A nanobody against a bacterial BolA protein

The target is a small bacterial protein, a BolA family transcriptional regulator. Its binding site spans a histidine-rich stretch, the edge of a sheet and a neighboring helical surface.

Target sequence: MSLIDEYKNRIQSSLSPTFLEVVDGSASHRGHAGAQNAGPISHLGIRIKAEALQGLLPVAQHQKIYALFADELASGAIHALQIEVLSG

Starting nanobody: QVQLQESGGGLVQAGGSLRLSCAASGIIIQSLITAWYRQTPGKQRERIAIIMPGGIPFYVDSVKGRFTISRDDAKNTMYLQMNSLIPEDTAVYYCNLLSKSLSGDEEFWGRGTQVTVSS

Predicted starting complex, target first:
Amino acid sequence: MSLIDEYKNRIQSSLSPTFLEVVDGSASHRGHAGAQNAGPISHLGIRIKAEALQGLLPVAQHQKIYALFADELASGAIHALQIEVLSG
Amino acid sequence: QVQLQESGGGLVQAGGSLRLSCAASGIIIQSLITAWYRQTPGKQRERIAIIMPGGIPFYVDSVKGRFTISRDDAKNTMYLQMNSLIPEDTAVYYCNLLSKSLSGDEEFWGRGTQVTVSS
């Protein structure tokens, strides 16, 4: 099971999305000084649609997703995390 | 040009507190990923606390409960409140900004401020 698959499973277990795309963006961001010590996936992209996120303000939507990766964000294993919450 | 200036470092007894500041000029920090790192001689710089866009903070276990990262967007300044300091917290502390974009991310560092915790 890849690290991307593990991250997908983490999101699926918590938020039960109806659409989920998890992208390893590390290659397009190589060379950032802080990213030199990051884990195998330094830049993570998430596009997601889930009923649990409907009706929430954008900051609350992002909070729910960020919380799933709190340890990786704090340590810098994930250097940067980008989120797109889909509507409709 | 972007400049970051840390302040508030110094010598403190174990159990004491310090508040670090990082004033930014030439860039607005409100929508950026902002973080504090620390470094001891001979070791790699390590991230210890981060604020994601939207003001949400996360901490590594070694500082969780003792340090608080915060941001005052009106003053364009980031802070690190450091309580219950121990000698292992001795390091140079750096503020860090990351301008997010999948095609054009830029990363900025301060010059660092020394924190020394004596027993």

All structures and binding effects described here are computed predictions, not measurements. Numbering runs sequentially along each chain, without an antibody scheme. Edited residues belong to the binder, and the residues they touch belong to the target.

At the start, the binder's CDR2 lies against target Tyr66 and Leu73, while CDR3 reaches His29, His79 and Gln82. Framework Arg47 hydrogen-bonds to the target backbone at Leu73, Ile78 and His79. Each step edits the best design so far, called the parent.

We begin with aspartate in place of Ser31, leucine in place of Ile33, arginine in place of Pro53 and phenylalanine in place of Leu102. Ser31 has no stable contact, Ile33 rests on Ala80, Pro53 grazes Tyr66 and Leu102 meets Gln82. Binding drops, per the model, and the parent stays. The variant has no reliable placement on the target, so we cannot single out a cause.

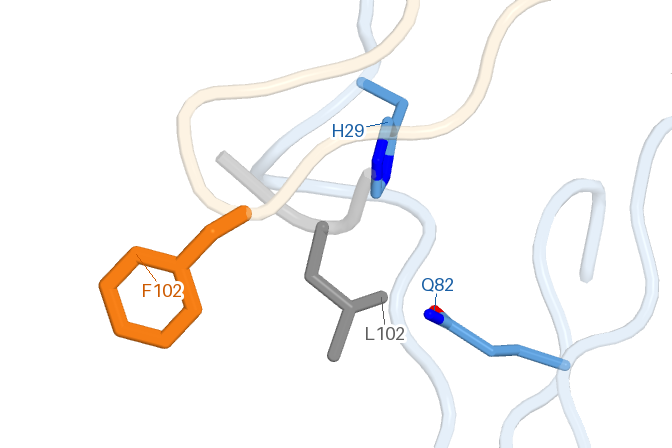
Phenylalanine (orange) in place of Leu102 (gray), overlaid on the parent's pose, with target His29 and Gln82 (blue). In every panel, a dashed line is a polar contact in that particular model; the text follows the consensus of the predictions, so the two can differ.

Step two takes only arginine in place of Pro53, the CDR2 residue grazing Tyr66. This likely disfavors complex formation, and it is set aside. The pose is again uncertain. Proline restrains a backbone, and this parent may depend on that restraint.

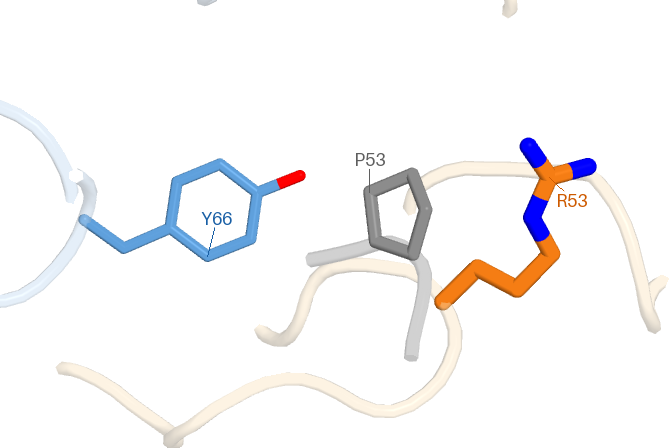
Arginine in place of Pro53, overlaid on the parent's pose, beside target Tyr66.

Next comes proline in place of Asp105, a CDR3 residue that lies against His29 and hydrogen-bonds to it. The predicted binding verdict is unfavorable, so aspartate stays. No dependable pose emerges. Proline cannot supply the carboxylate's hydrogen bond and may also distort the loop.

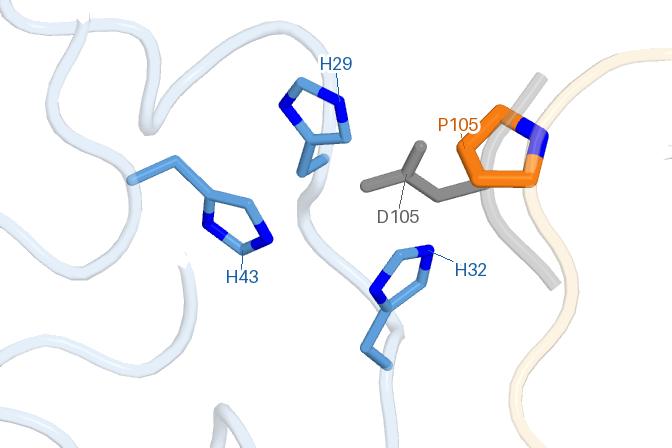
Proline in place of Asp105, overlaid on the parent's pose, with target His29, His32 and His43.

Step four combines isoleucine in place of Phe58, alanine in place of Leu102, leucine in place of Asp105 and aspartate in place of Glu107. Phe58 covers Tyr66, Ala67, Ala70, Leu73 and Ala74. Leu102 meets Gln82, Asp105 bonds to His29, and Glu107 bonds to His79 and the backbone of target Gly34. The binder is predicted to be less sticky, and nothing is kept. Its placement is unresolved, perhaps because several anchors change together.

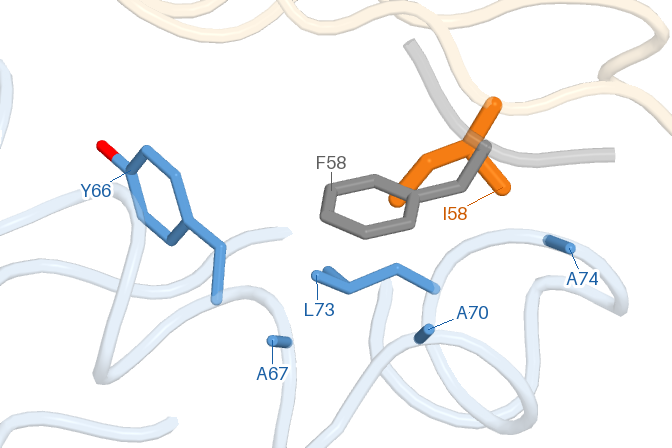
Isoleucine in place of Phe58, with target Tyr66, Ala67, Ala70, Leu73 and Ala74.

Now we try threonine in place of Pro53, isoleucine in place of Leu102 and proline in place of Asp105, residues that touch Tyr66, Gln82 and His29 respectively. Modelled binding falls, and the parent stands. There is no trustworthy pose. Pro105 is already unfavorable alone, so we learn little about its companions.

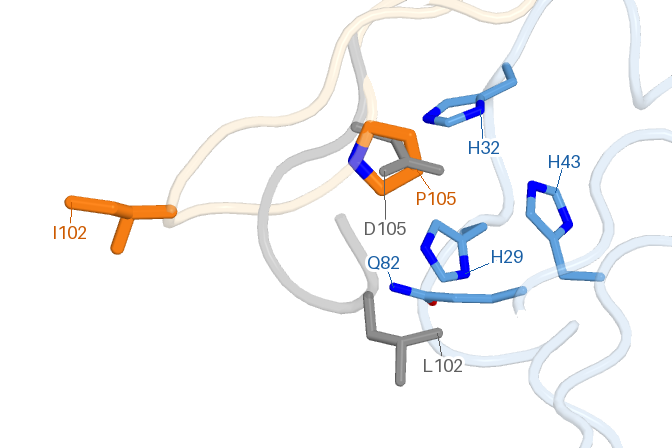
Proline in place of Asp105 and isoleucine in place of Leu102, overlaid on the parent's pose, with target His29, His32, His43 and Gln82.

Step six puts leucine in place of Ile33, arginine in place of Pro53, aspartate in place of Ser101 and proline in place of Asp105. Ser101 has no lasting contact, while the others touch Ala80, Tyr66 and His29. The set is expected to disfavor complex formation and is discarded. The binder finds no clear position, plausibly because Arg53 and Pro105 are each unfavorable in this parent.

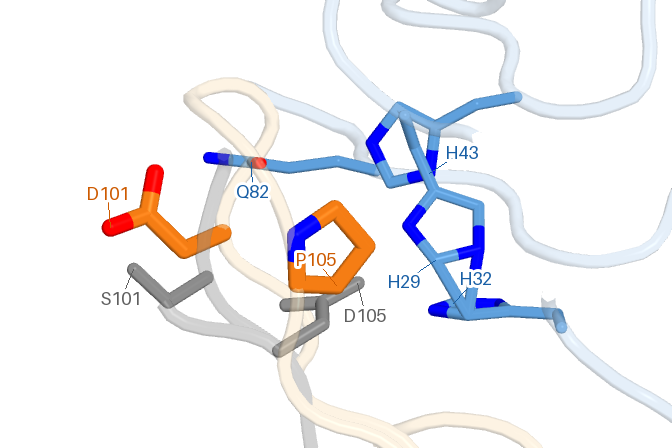
Proline in place of Asp105 and aspartate in place of Ser101, with target His29, His32, His43 and Gln82.

Step seven isolates aspartate in place of Ser101, at that uncontacted CDR3 position. The computed verdict is favorable, and this becomes the parent. Asp101 only brushes His29 and Gln82, but its neighbors engage further: Leu102 now rests on His43, and Asp105 gains a hydrogen bond to His32. The benefit may therefore be indirect, through the way the loop sits. Notice that the previous combination hid a useful edit.

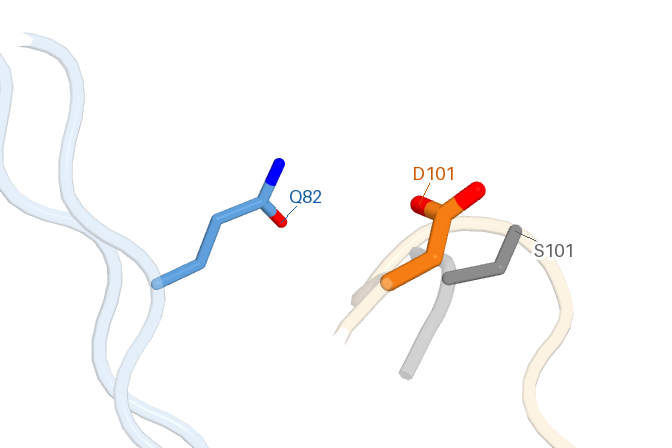
Aspartate in place of Ser101, near target Gln82.

Step eight brings arginine in place of Pro53, aspartate in place of Lys100 and phenylalanine in place of Leu102. Pro53 grazes Tyr66 and Lys100 grazes Gln82. Leu102 lies against His29, His43 and Gln82, with backbone hydrogen bonds to His29 and Gln82. The binder is predicted to be stickier, and all three edits carry forward.

Phe102 extends the packing to Leu44 and Gly45 but loses the bond to Gln82. Arg53 and Asp100 touch the target only lightly, and Phe58 leaves Ala67. The broader ring may help, or a more acidic loop may suit the histidines, but no edit is isolated. Arg53, unfavorable earlier, is at least tolerated in this setting.

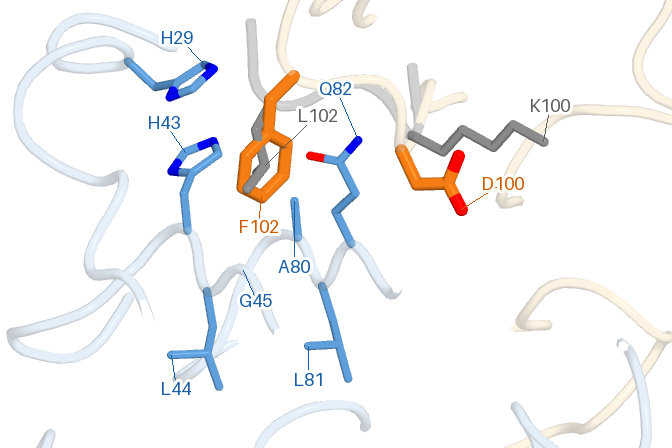
Phenylalanine in place of Leu102 and aspartate in place of Lys100, with target His29, His43, Leu44, Gly45, Ala80, Leu81 and Gln82.

We next try leucine in place of Ile50, methionine in place of Phe58 and asparagine in place of Phe102. Ile50 brushes Leu73 and Ala74, Phe58 covers the helical surface, and Phe102 sits between His29 and the sheet. Binding drops sharply, per the model, so the parent stays. No firm pose results. A small polar amide may be a poor substitute for the packing at 102, although the CDR2 edits could contribute.

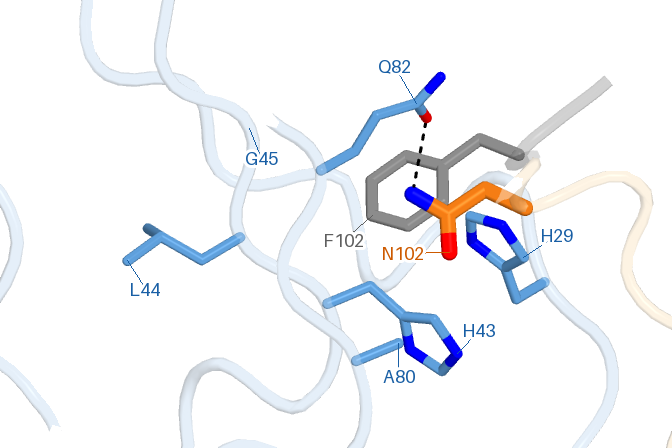
Asparagine in place of Phe102, with target His29, His43, Leu44, Gly45, Ala80 and Gln82.

Step ten is tyrosine in place of Glu107, the CDR3 residue bonded to His79 and the backbone of target Gly34. This likely disfavors complex formation, and glutamate stays. Tyr107 hydrogen-bonds to His32 and His79 and leans on the latter, but the Gly34 bond goes. Binder Leu98 also loses Ala80, and binder Asp61 comes near the like-charged target Asp71. The ring may shift the binder at a cost that outweighs its new contacts.

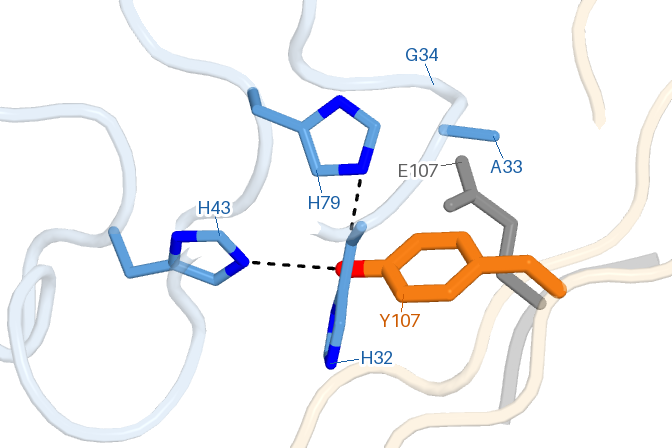
Tyrosine in place of Glu107, with target His32, Ala33, Gly34, His43 and His79.

Step eleven is threonine in place of Ser99, a CDR3 residue with no stable target contact. The predicted verdict is unfavorable, and serine stays. Threonine makes no stable contact either, so the contacts do not explain the result.

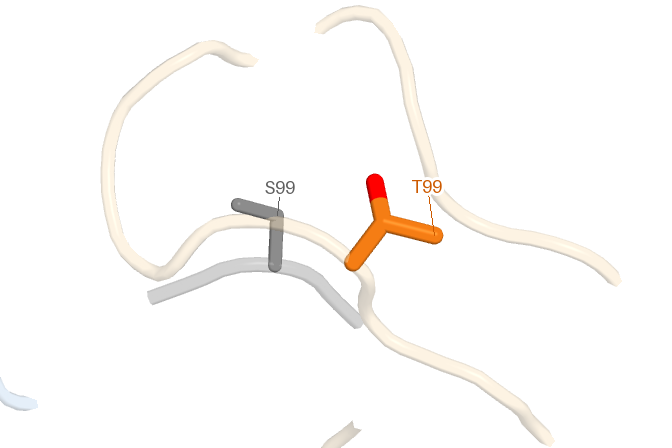
Threonine in place of Ser99, with no target residue close enough to draw.

Now consider leucine in place of Ile28, leucine in place of Phe102 and lysine in place of Asp105. Ile28, in CDR1, has no steady partner. Phe102 lies against His29 and the sheet, and Asp105 bonds to His29 and His32. The binder is predicted to be far less sticky, and the edits are dropped. Its pose is uncertain. Charge reversal at 105 is a reasonable suspect, since lysine cannot accept hydrogen bonds from histidine as aspartate can.

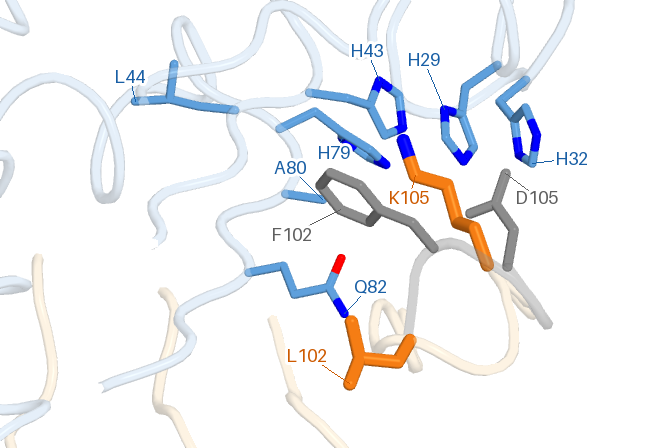
Leucine in place of Phe102 and lysine in place of Asp105, overlaid on the parent's pose, with target residues including His29, His32, His43 and Gln82.

Step thirteen puts phenylalanine in place of Arg53, leucine in place of Gly54, tyrosine in place of Phe58 and tryptophan in place of Phe102. Arg53 grazes Tyr66 and Gly54 grazes Val59, while the phenylalanines cover the helical surface and the sheet. Modelled binding falls steeply, and the parent stands.

Yet contacts are added: Phe53 reaches His62, Leu54 meets Pro58, Val59 and His62, and Trp102 extends to Gly25. Meanwhile, Tyr58 loses Leu73, Arg47 loses Ala74, and the backbone bond from 102 to His29 disappears. Added bulk may displace better interactions.

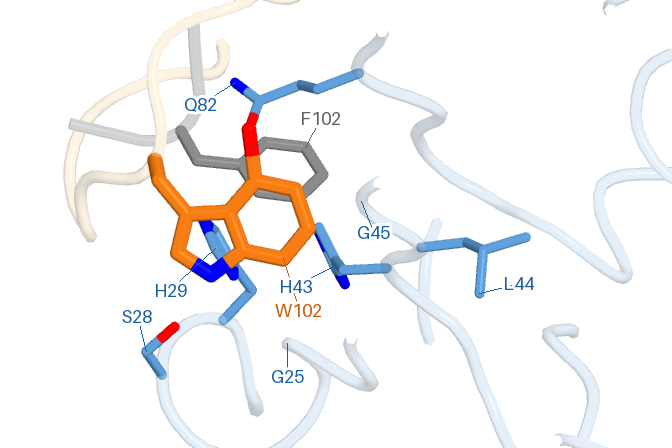
Tryptophan in place of Phe102, with target Gly25, Ser28, His29, His43, Leu44, Gly45 and Gln82.

Step fourteen has glycine in place of Ile50, histidine in place of Phe102 and threonine in place of Asp105. The old residues respectively brush Leu73 and Ala74, cover His29 and the sheet, and bond to His29 and His32. The set likely disfavors complex formation strongly and is not kept. No reliable pose is found, possibly because hydrophobic packing and a carboxylate are lost together.

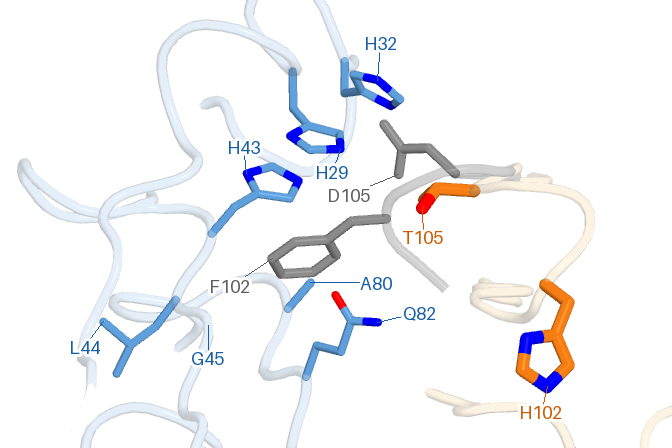
Histidine in place of Phe102 and threonine in place of Asp105, overlaid on the parent's pose, with target residues including His29, His32, His43 and Gln82.

Next are histidine in place of Phe58, asparagine in place of Phe102 and glycine in place of Glu107. These positions contact the helical surface, the sheet, and target Gly34 and His79, respectively. The computed verdict is strongly unfavorable, so the parent stays. Placement is unresolved. Making both packing residues polar while removing a hydrogen-bonding side chain may leave too little to hold the binder.

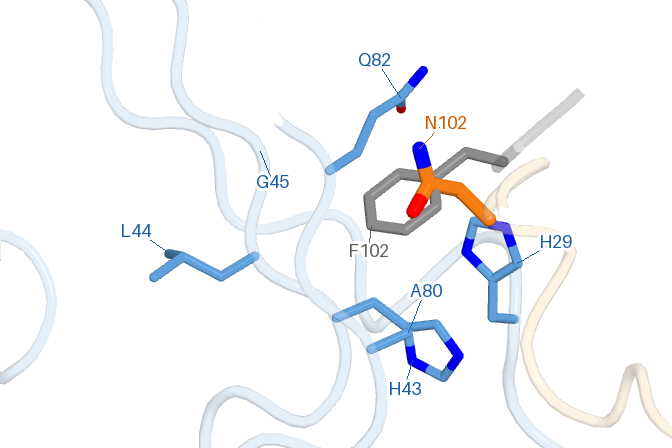
Asparagine in place of Phe102, overlaid on the parent's pose, with target His29, His43, Leu44, Gly45, Ala80 and Gln82.

Step sixteen combines tyrosine in place of Leu32, glycine in place of Thr34, leucine in place of Phe58 and leucine in place of Phe102. The CDR1 pair has no stable target contact. Phe58 covers Tyr66, Ala70, Leu73 and Ala74, and Phe102 covers His29, His43, Leu44, Gly45 and Gln82. The binder is predicted to be much stickier, and all four edits enter the parent.

Leu58 touches just Ala70 and Leu73, while binder Ile56 gains Val59. Leu102 gives up Gly45 but regains the backbone bond to Gln82. Binder Gly104 adds a backbone bond to His29, which Asp105 no longer lies against. The smaller side chains may let the loops settle better. The CDR1 edits still make no stable contact but could act through binder shape, so credit remains unassigned. Leu102 appears here and in step twelve, which suggests the other edits caused that loss.

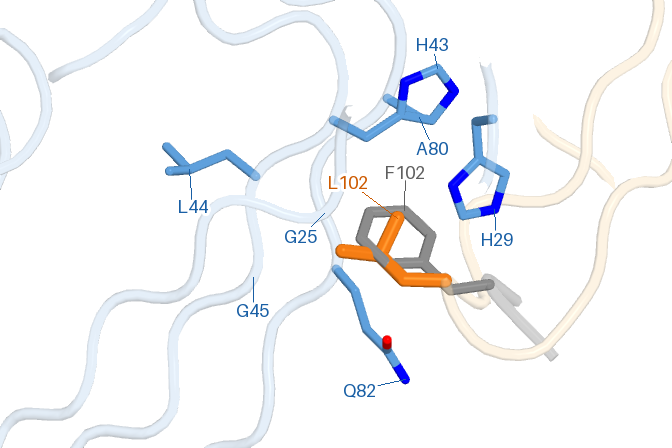
Leucine in place of Phe102, with target Gly25, His29, His43, Leu44, Gly45, Ala80 and Gln82.

Step seventeen tries leucine in place of Ile28, aspartate in place of Ser31, asparagine in place of Asp101 and lysine in place of Asp105. The first two have no lasting contacts, Asp101 brushes Gln82, and Asp105 bonds to His32. Binding drops sharply, per the model, and nothing is kept. The pose is unreliable. Losing acidic groups beside the histidines is a plausible cause, though Leu28 also appears in both Lys105 variants.

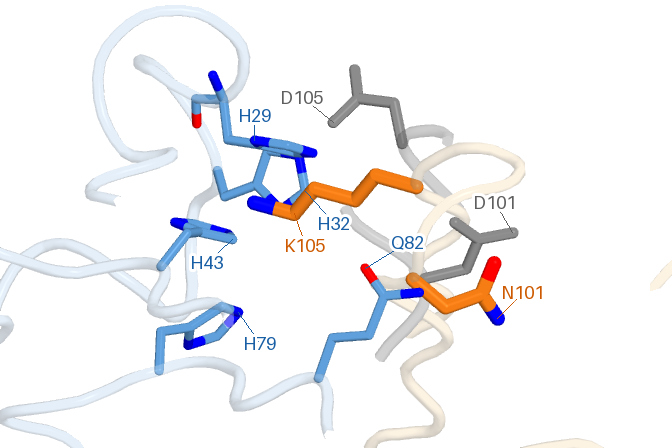
Lysine in place of Asp105 and asparagine in place of Asp101, overlaid on the parent's pose, with target His29, His32, His43, His79 and Gln82.

The best design comes from step sixteen. It is predicted to bind far better than the start, with a confidently modelled interface. It carries Tyr32, Gly34, Arg53, Leu58, Asp100 and Asp101, and position 102 is back to leucine.

Final nanobody: QVQLQESGGGLVQAGGSLRLSCAASGIIIQSYIGAWYRQTPGKQRERIAIIMRGGIPLYVDSVKGRFTISRDDAKNTMYLQMNSLIPEDTAVYYCNLLSDDLSGDEEFWGRGTQVTVSS

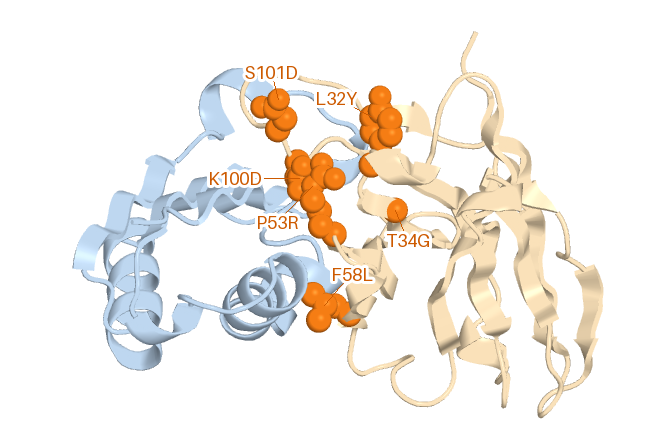
The final complex, with the target pale blue, the binder pale orange and the side chains that differ from the start as orange spheres.

What does this target want? The predictions favor an acidic CDR3 beside its histidines: Asp105 bonding to His32, Glu107 bonding to His32 and His79, and Asp101, the only edit favorable on its own. They favor a hydrophobic side chain at 102, leucine in the best design, lying against His29, His43, Leu44 and Gln82 with its backbone free to hydrogen-bond.

On the helical surface, the favored design places nonpolar Met52, Ile56, Leu58 and Val60 over the patch around target Tyr66 and Leu73. Binder Arg47 bonds to the target backbone, Leu98 rests on His79 and Ala80, and Trp109 covers target Ala33 and Gly34, although these positions are never varied.

The predictions argue against proline at 105, tyrosine at 107 and threonine at 99. On weaker evidence from combined edits, they also discourage other replacements of Asp105, polar residues at 102, and adding bulk to CDR2 and position 102 together.